# Designing a minibinder against a VOC domain protein

The surface covered by the binder consisted of a short helical stretch and several neighbouring strands with their connecting loop. It belonged to a VOC domain-containing protein from Pseudomonadota.

Target sequence: MADFAFHHAGVSVPDLDAAIAWYQRVLGFTLEKRFYIEAARSHTAMVRKGPLRFEIFEVEGAAPLPEDRRHPPRDVKTHGNKHAAFQVPDLDAFLAEMEQKGADIAFVVRESFGKGCFIRDCAGNLIEFVEEPEA

Starting minibinder, 81 residues: SPRAGEEEKQAQLAGTAENLRAMLRELVAENPDMDKEELREYAEDAIALYLMIVKRLDSRFTDEDLLNVYEEMKRFVAELI

Co-folded model of the target and the binder:
Amino acid sequence: MADFAFHHAGVSVPDLDAAIAWYQRVLGFTLEKRFYIEAARSHTAMVRKGPLRFEIFEVEGAAPLPEDRRHPPRDVKTHGNKHAAFQVPDLDAFLAEMEQKGADIAFVVRESFGKGCFIRDCAGNLIEFVEEPEA
Amino acid sequence: SPRAGEEEKQAQLAGTAENLRAMLRELVAENPDMDKEELREYAEDAIALYLMIVKRLDSRFTDEDLLNVYEEMKRFVAELI
């Protein structure tokens, strides 16, 4: 049985430099690598925050993100990989920070027993954040 | 006590319904130009997603509990729109 651990989530975007800047400014990631692969016509970056990574692609000629995939209630009704999710200790504080930074908040759940939200990155890709009760 | 646990669950479900009503009012207010049938369908999908997340956050809610809340919120949307 092979042993494995999480390495990164991936997103595709129309403008890699804009995405790198957004992930740095809004979520506090730092650029780890950036390169171009001519055979794939892809500008690619890896951004990192501690053990968390996103691989970000800008591929020439890529199709735009379908509208339904920008909206959590509709996105779950389309097959395929959905979104990465991260844990936060205090979702209300996180949301206040996102609002201060002008981030696009797509969906919010607030309950006494747990909270969560979805935000859109600069390209409309969904990212989930969850505050769970102590395990 | 089993009665205290059931009473707490029912209180939380009532709180969830109130949270959903607040979310739905905001959803309708934020989409004044959306077609009414499209808005109703979107609102129903939003209720479903919200309750899916509620179930993930606290597994003691039964399918029947969540279905009852879902149907109540659908009626609320119909009145709101």

All structures and outcomes here are model predictions, plausible but untested by experiment.

The binder's second helix ran from target P72, P73, R74 and K77 across strand residues F107 and V109 to loop residue F113, while its first helix met R110, E111 and F113. Below, residues numbered 61 or lower are the binder's, and those from 71 upward are the target's. At each step, a script made substitutions in the best design so far, called the reference.

## Step 1: D45V+D58E

With D45V+D58E, predicted binding deteriorated sharply relative to the reference, the starting design. In helix 2, D45 had formed a salt bridge with target K77; valine still touched K77 and P73 but could not pair with a charge. Loop residue 58 kept its contact with F113. The lost salt bridge was a plausible cause, though it was not tested alone.

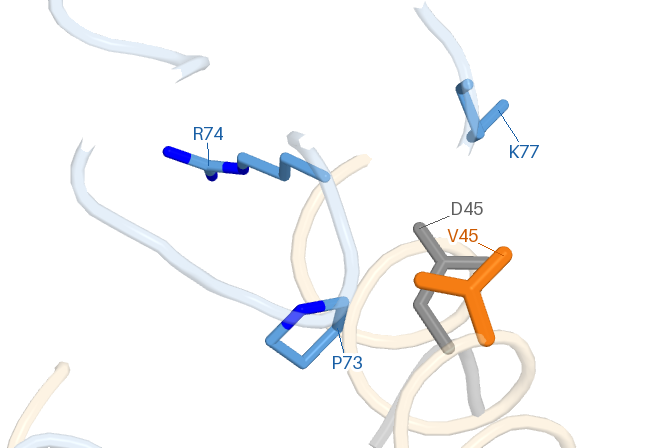
D45V near target P73, R74 and K77, with the old side chain gray, the new one orange and target residues blue. These views use one predicted model apiece and draw its polar contacts as dashes; the text follows the consensus of the predictions, so the two can differ.

## Step 2: L49F+D58N

The binder received L49F+D58N, and the predicted outcome was an improvement. Leucine 49, in helix 2, had rested against target P72, P73 and F107. The broader phenylalanine ring also reached V76 and F118, probably filling this hydrophobic patch better. N58 stayed against F113, while D45 gained a salt bridge with R74 and I53 reached F118. Both substitutions were carried forward as the new reference.

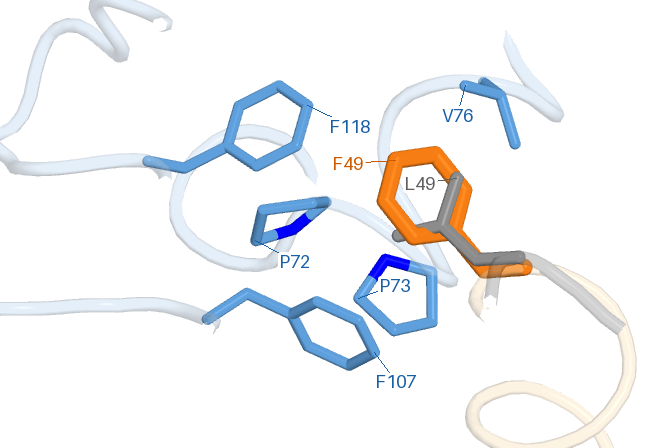
L49F among target P72, P73, V76, F107 and F118.

## Step 3: G15L+Y50K+L57K

The binder with G15L+Y50K+L57K was a far weaker predicted hit than the reference. In helix 2, Y50 had lain against target F107 and V109, hydrogen bonding to E111 and the R110 backbone. Lysine kept V109 and formed a salt bridge with E111 but lost the rest. K57 paired with E132, and L15 made no lasting contact. The new charge pairs apparently could not replace hydrophobic packing.

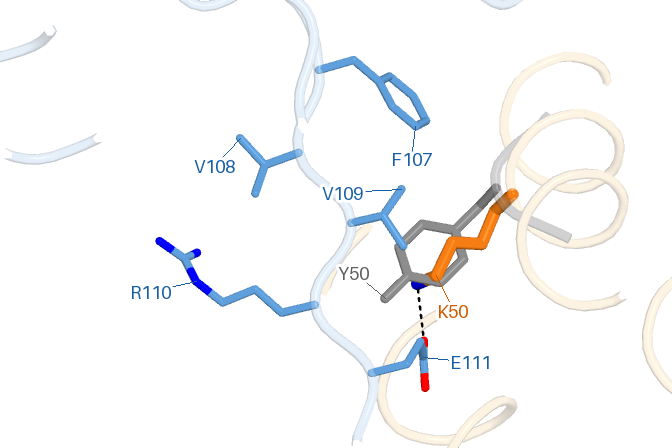
Y50K beside the target strand from F107 to E111.

## Step 4: Q12H+T16A

In the Q12H+T16A variant, the modelled hold on the target was essentially unchanged. Both positions lay in helix 1. H12 remained against target F113 and added a hydrogen bond to S112, whereas A16 gave up threonine's hydrogen bond to E111. Y50 also lost its bond to the R110 backbone. Either these bonds mattered little or gains offset losses. The reference was retained.

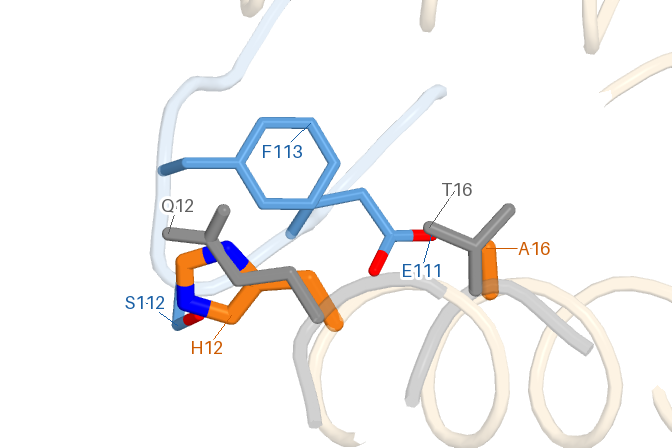
Q12H and T16A near target E111, S112 and F113.

## Step 5: T16H+I53W

Introducing T16H+I53W gave a steep decline in predicted binding. T16 had hydrogen bonded to target E111, and I53, in helix 2, had touched V109 and F118. Both replacements were bulkier, but the variant could not be placed reliably on the target, so its contacts offered no explanation.

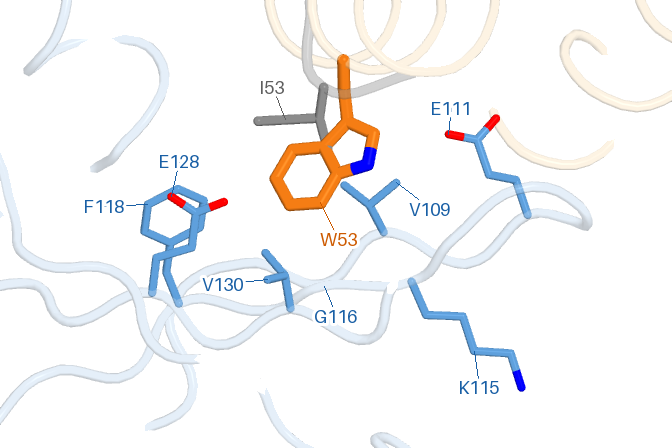
I53W with target V109, E111, F118 and nearby strand residues.

## Step 6: I53W+R56H+L57I

When I53W+R56H+L57I was assessed, the binder was predicted to perform like the reference, which stayed. W53 kept target V109 and F118, spread over G114, K115, G116 and V130, and hydrogen bonded to E128. Further along helix 2, H56 lost arginine's salt bridge with E128, and I57 kept F113 but lost G114. Tryptophan could therefore be accommodated, suggesting that the trouble in step 5 came from H16 or from that combination.

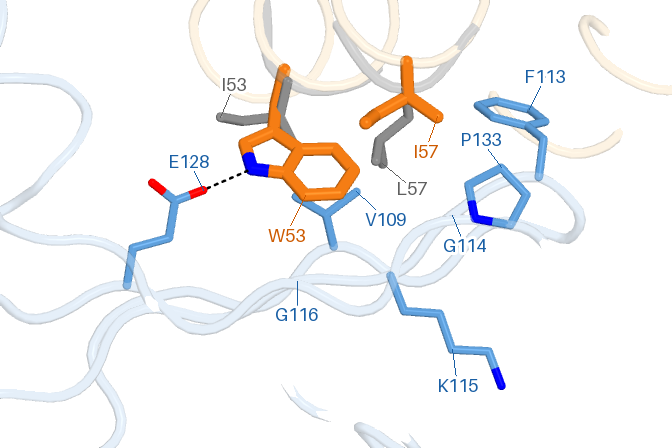
I53W and L57I near target V109, F113, G114 and E128.

## Step 7: Q12W+Y50L

For Q12W+Y50L, predicted binding deteriorated relative to the reference. W12 touched target F113, as glutamine had. L50 preserved the hydrophobic contacts with F107 and V109 but, lacking a hydroxyl, bonded to neither R110 nor E111. This suggested that position 50 needed a polar tip as well as a nonpolar body.

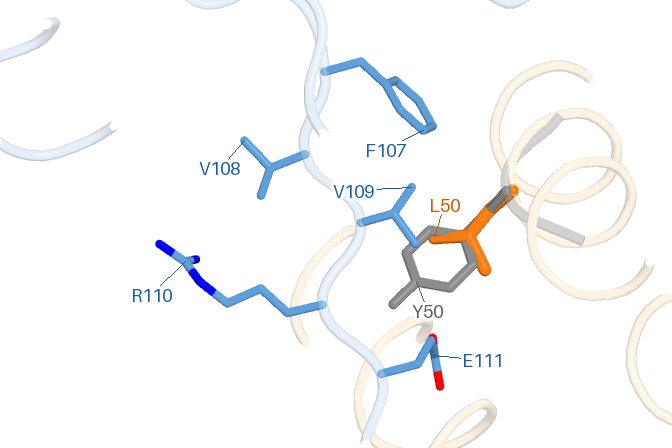
Y50L beside target F107, V109, R110 and E111.

## Step 8: A46D+F49Y+N58Q

The substitutions A46D+F49Y+N58Q left computed binding about the same, and none was kept. Y49 reproduced phenylalanine's contacts, including target V76 and F118, so the patch seemed to accept either ring. In helix 2, A46 had only grazed the target; aspartate hydrogen bonded to H71 and touched F107, though Y42 lost P73. Q58 remained against F113.

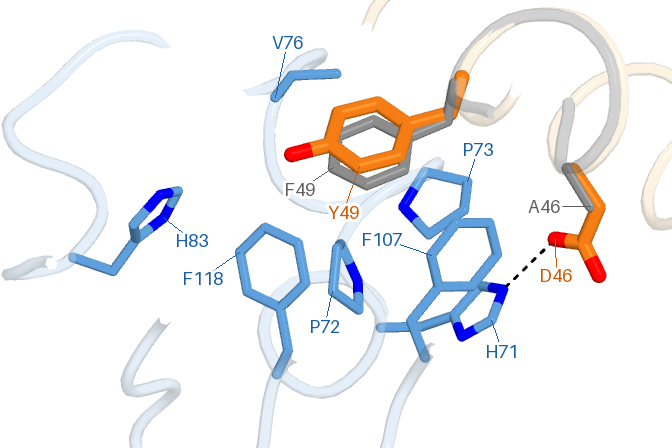
F49Y and A46D near target H71, P73, F107 and F118.

## Step 9: F49L+Y50V+F61Y

The binder with F49L+Y50V+F61Y was a weaker predicted hit than the reference. Returning to leucine at 49 gave up target V76 and F118. The short V50 reached only F107, losing V109 and tyrosine's hydrogen bonds. In the loop, Y61 preserved the contact with F113. The two shrunken side chains in helix 2 were the likelier causes.

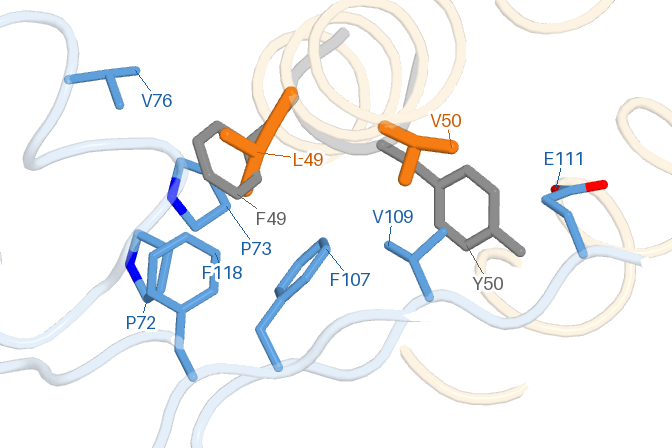
F49L and Y50V near target P73, F107, V109 and F118.

## Step 10: Y42L+F49I+N58S

In the Y42L+F49I+N58S variant, the predicted hold on the target was much weaker. Y42, in helix 2, had covered target H71, P73 and R74, whereas leucine merely brushed R74. I49 lost P72 and F118, and S58 still met F113. Removing both rings probably left the target's proline-bearing helix poorly covered.

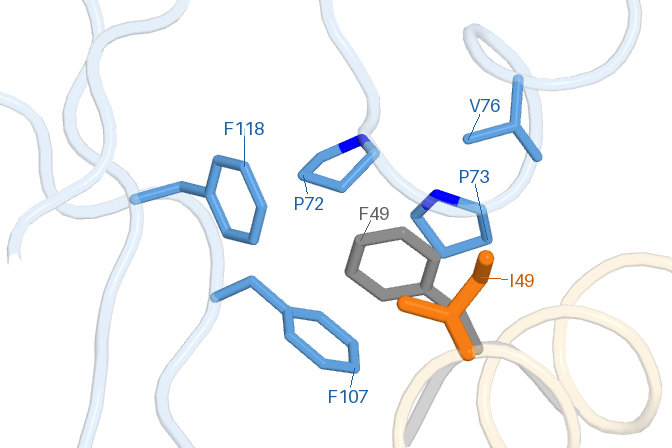
F49I among target P72, P73, V76, F107 and F118.

## Step 11: F49L+V54I+N58I

Introducing F49L+V54I+N58I brought a decline in predicted binding. I54, in helix 2, touched target E111 and F113 as valine had, and I58 kept F113. L49 again fell short of V76 and F118. As in step 9, I53 also lost F118 and D45 lost its salt bridge with R74, hinting that the ring at 49 helped to position its neighbours.

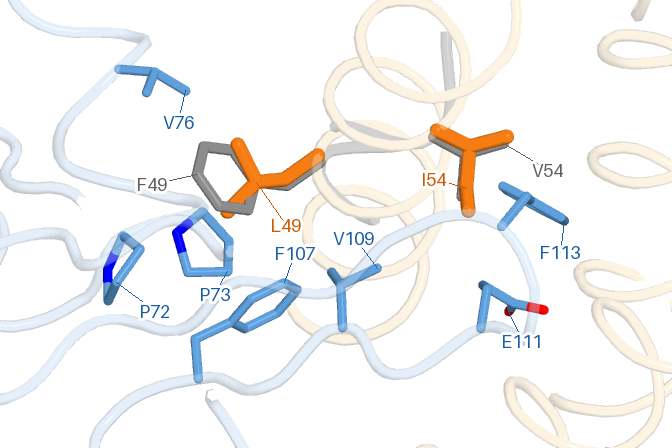
F49L and V54I near target P73, F107, E111 and F113.

## Step 12: A14K+T16V

On assessment, A14K+T16V was predicted to match the reference and was set aside. Position 14, in helix 1, had no lasting target contact before or after. Valine resembles threonine without its hydroxyl: it lost the hydrogen bond to target E111 but lay against E111 and F113. As in step 4, that bond appeared dispensable.

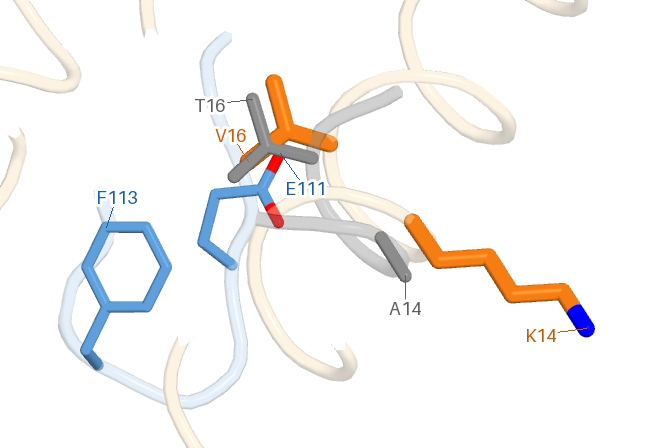
T16V and A14K with target E111 and F113.

## Step 13: Y42R+L57V

With Y42R+L57V, modelled binding deteriorated relative to the reference. R42 lost tyrosine's contacts with target H71 and P73 and placed a positive charge close to R74. V57 kept F113 but no longer reached G114. Charge repulsion and thinner packing could both have contributed.

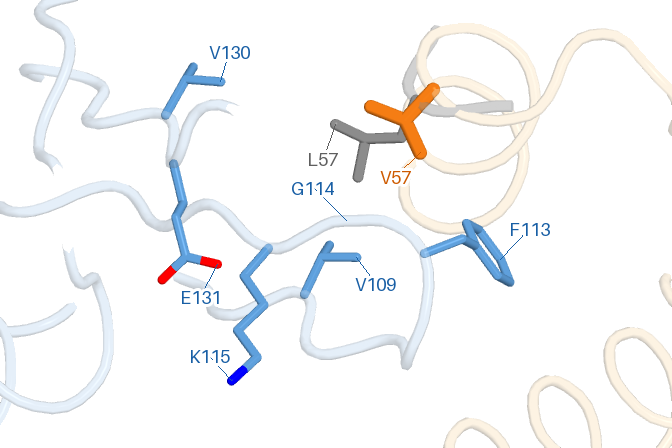
L57V near target V109, F113, G114 and K115.

## Step 14: G15R+F49M+N58G

The binder received G15R+F49M+N58G, and the predicted outcome was a decline. Flexible M49 kept most of phenylalanine's partners but missed target V76, and Y50 slipped off F107. G58, having no side chain, lost F113, while R15 in helix 1 only skimmed S112. Methionine seemed an incomplete stand-in for a ring, although the glycine may have shared the blame.

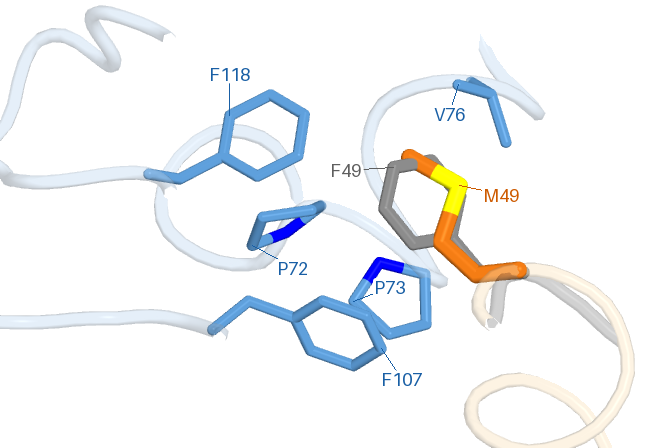
F49M among target P72, P73, V76, F107 and F118.

## Step 15: A46G+L57F

The binder with A46G+L57F was a comparable predicted hit to the reference, which remained in place. F57 extended leucine's contacts with target F113 and G114 to V109, K115 and V130. G46 stayed at the edge of the interface, but Y42 lost P73 and R74. Glycine tends to destabilize helices, so a loss there may have masked a gain at 57.

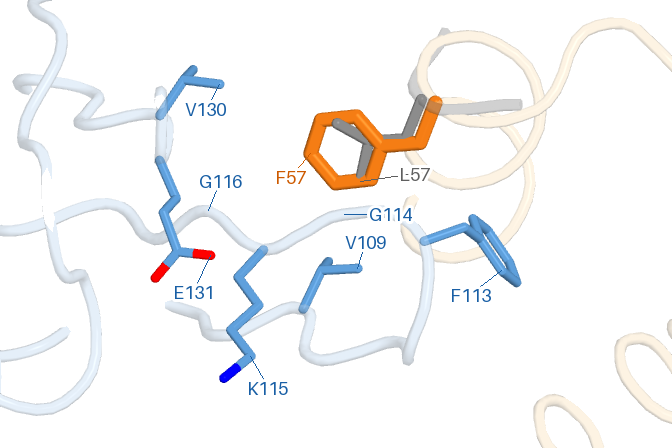
L57F near target V109, F113, G114, K115 and V130.

## Step 16: Q12F+Y50D

In the Q12F+Y50D variant, the computed hold on the target was weaker. F12 simply maintained the contact with target F113. D50 still touched F107 and V109, but it lost tyrosine's hydrogen bonds and set a negative charge beside E111. A hydrogen-bond donor probably suited this spot better than another carboxylate.

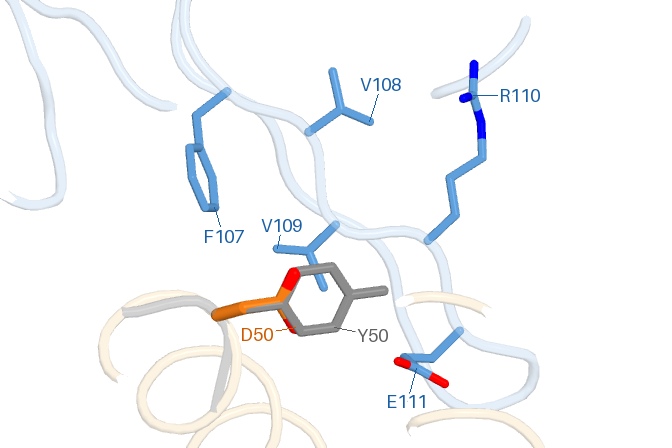
Y50D beside target F107, V109, R110 and E111.

## Step 17: N19M+F49E+L57G

Introducing N19M+F49E+L57G produced a large decline in predicted binding. In helix 1, M19 lost asparagine's hydrogen bonds to target E111 and the R110 backbone. E49 put a charge on the hydrophobic patch and missed V76 and F118, while G57 scarcely reached F113 and G114. With every substitution removing contacts, the cost could not be assigned to any one.

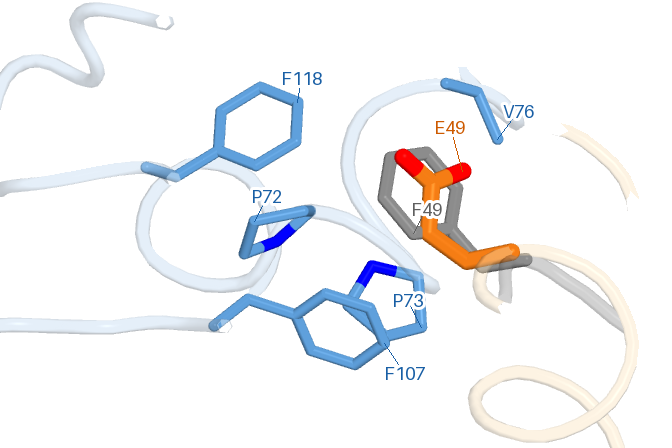
F49E among target P72, P73, V76, F107 and F118.

## Step 18: T16A+E41S+L57F

When T16A+E41S+L57F was assessed, the binder was predicted to outperform the reference. In helix 2, E41 had hardly met target R74, whereas serine hydrogen bonded to it. F57 added V109 and K115 to leucine's contacts, and A16 again gave up the bond to E111. Since T16A and L57F had each appeared in neutral variants, the gain may have come from S41 or from the combination. All three were carried into the new reference.

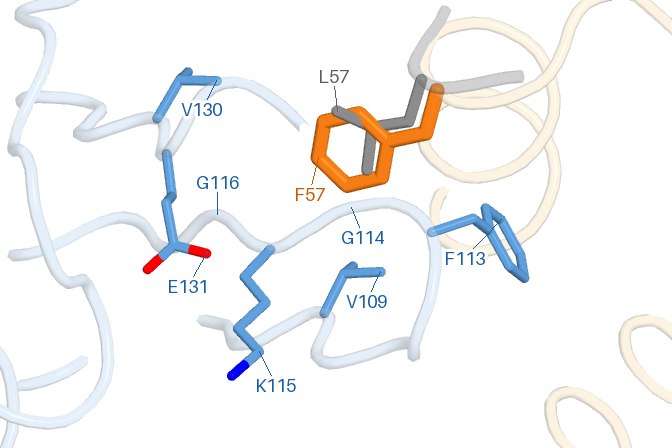
L57F against target V109, F113, G114 and K115.

## Step 19: Q12H+A46H+F61I

For Q12H+A46H+F61I, predicted binding deteriorated relative to the new reference. H12 kept target F113, but I61 lost the contact that phenylalanine had made with it. The bulkier H46 settled against P73 and F107, while S41 lost its bond to R74 and Y42 lost H71 and P73. Crowding at 46 and the missing ring at 61 were both plausible causes.

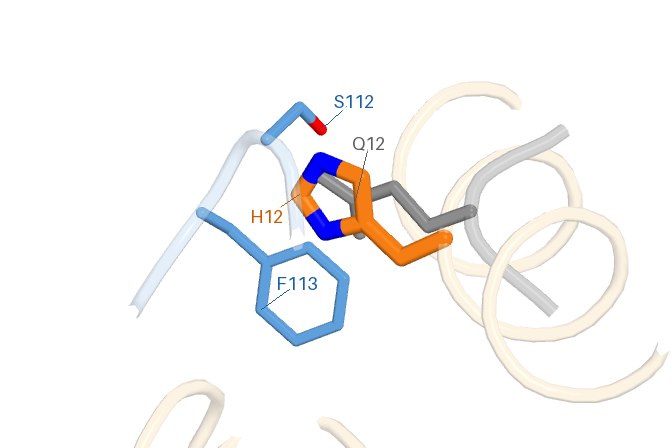
Q12H beside target S112 and F113.

## What the predictions favor

The best design was that of step 18, carrying T16A+E41S+L49F+L57F+D58N. It had a confidently modelled interface and was predicted to bind better than the start.

Final sequence: SPRAGEEEKQAQLAGAAENLRAMLRELVAENPDMDKEELRSYAEDAIAFYLMIVKRFNSRFTDEDLLNVYEEMKRFVAELI

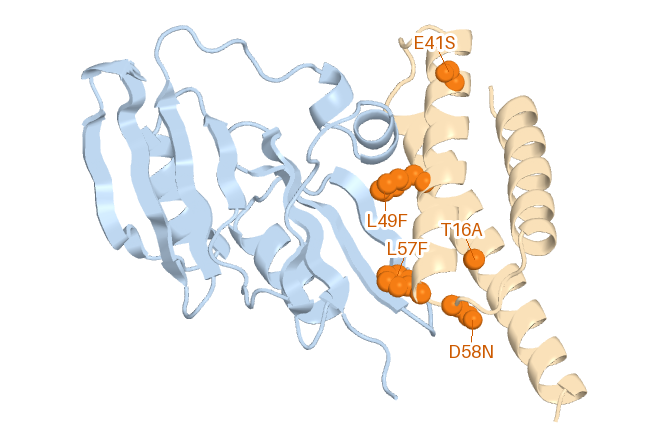
The final complex, with the target pale blue, the binder pale orange and side chains differing from the start as orange spheres.

Substitutions always came in groups, so preferences at single positions remained inferences. The predictions favored an aromatic core on the binder's second helix: phenylalanine or tyrosine at 49 for the patch formed by target P72, P73, V76, F107 and F118; tyrosine at 50 to cover F107 and V109 and bond to E111; and tyrosine at 42 against H71, P73 and R74. Near target F113, they favored a large hydrophobic residue at 57 and a ring at 61.

Around this core, the best design paired binder D45 with target R74 and K77, S41 with R74, R56 with E128, and N19 with R110 and E111. Position 16 accepted alanine or valine in place of threonine. The predictions argued against nonaromatic residues at 42, 49 or 50, removing the charge at 45, lysine or very small residues at 57, and like charges beside target R74 or E111.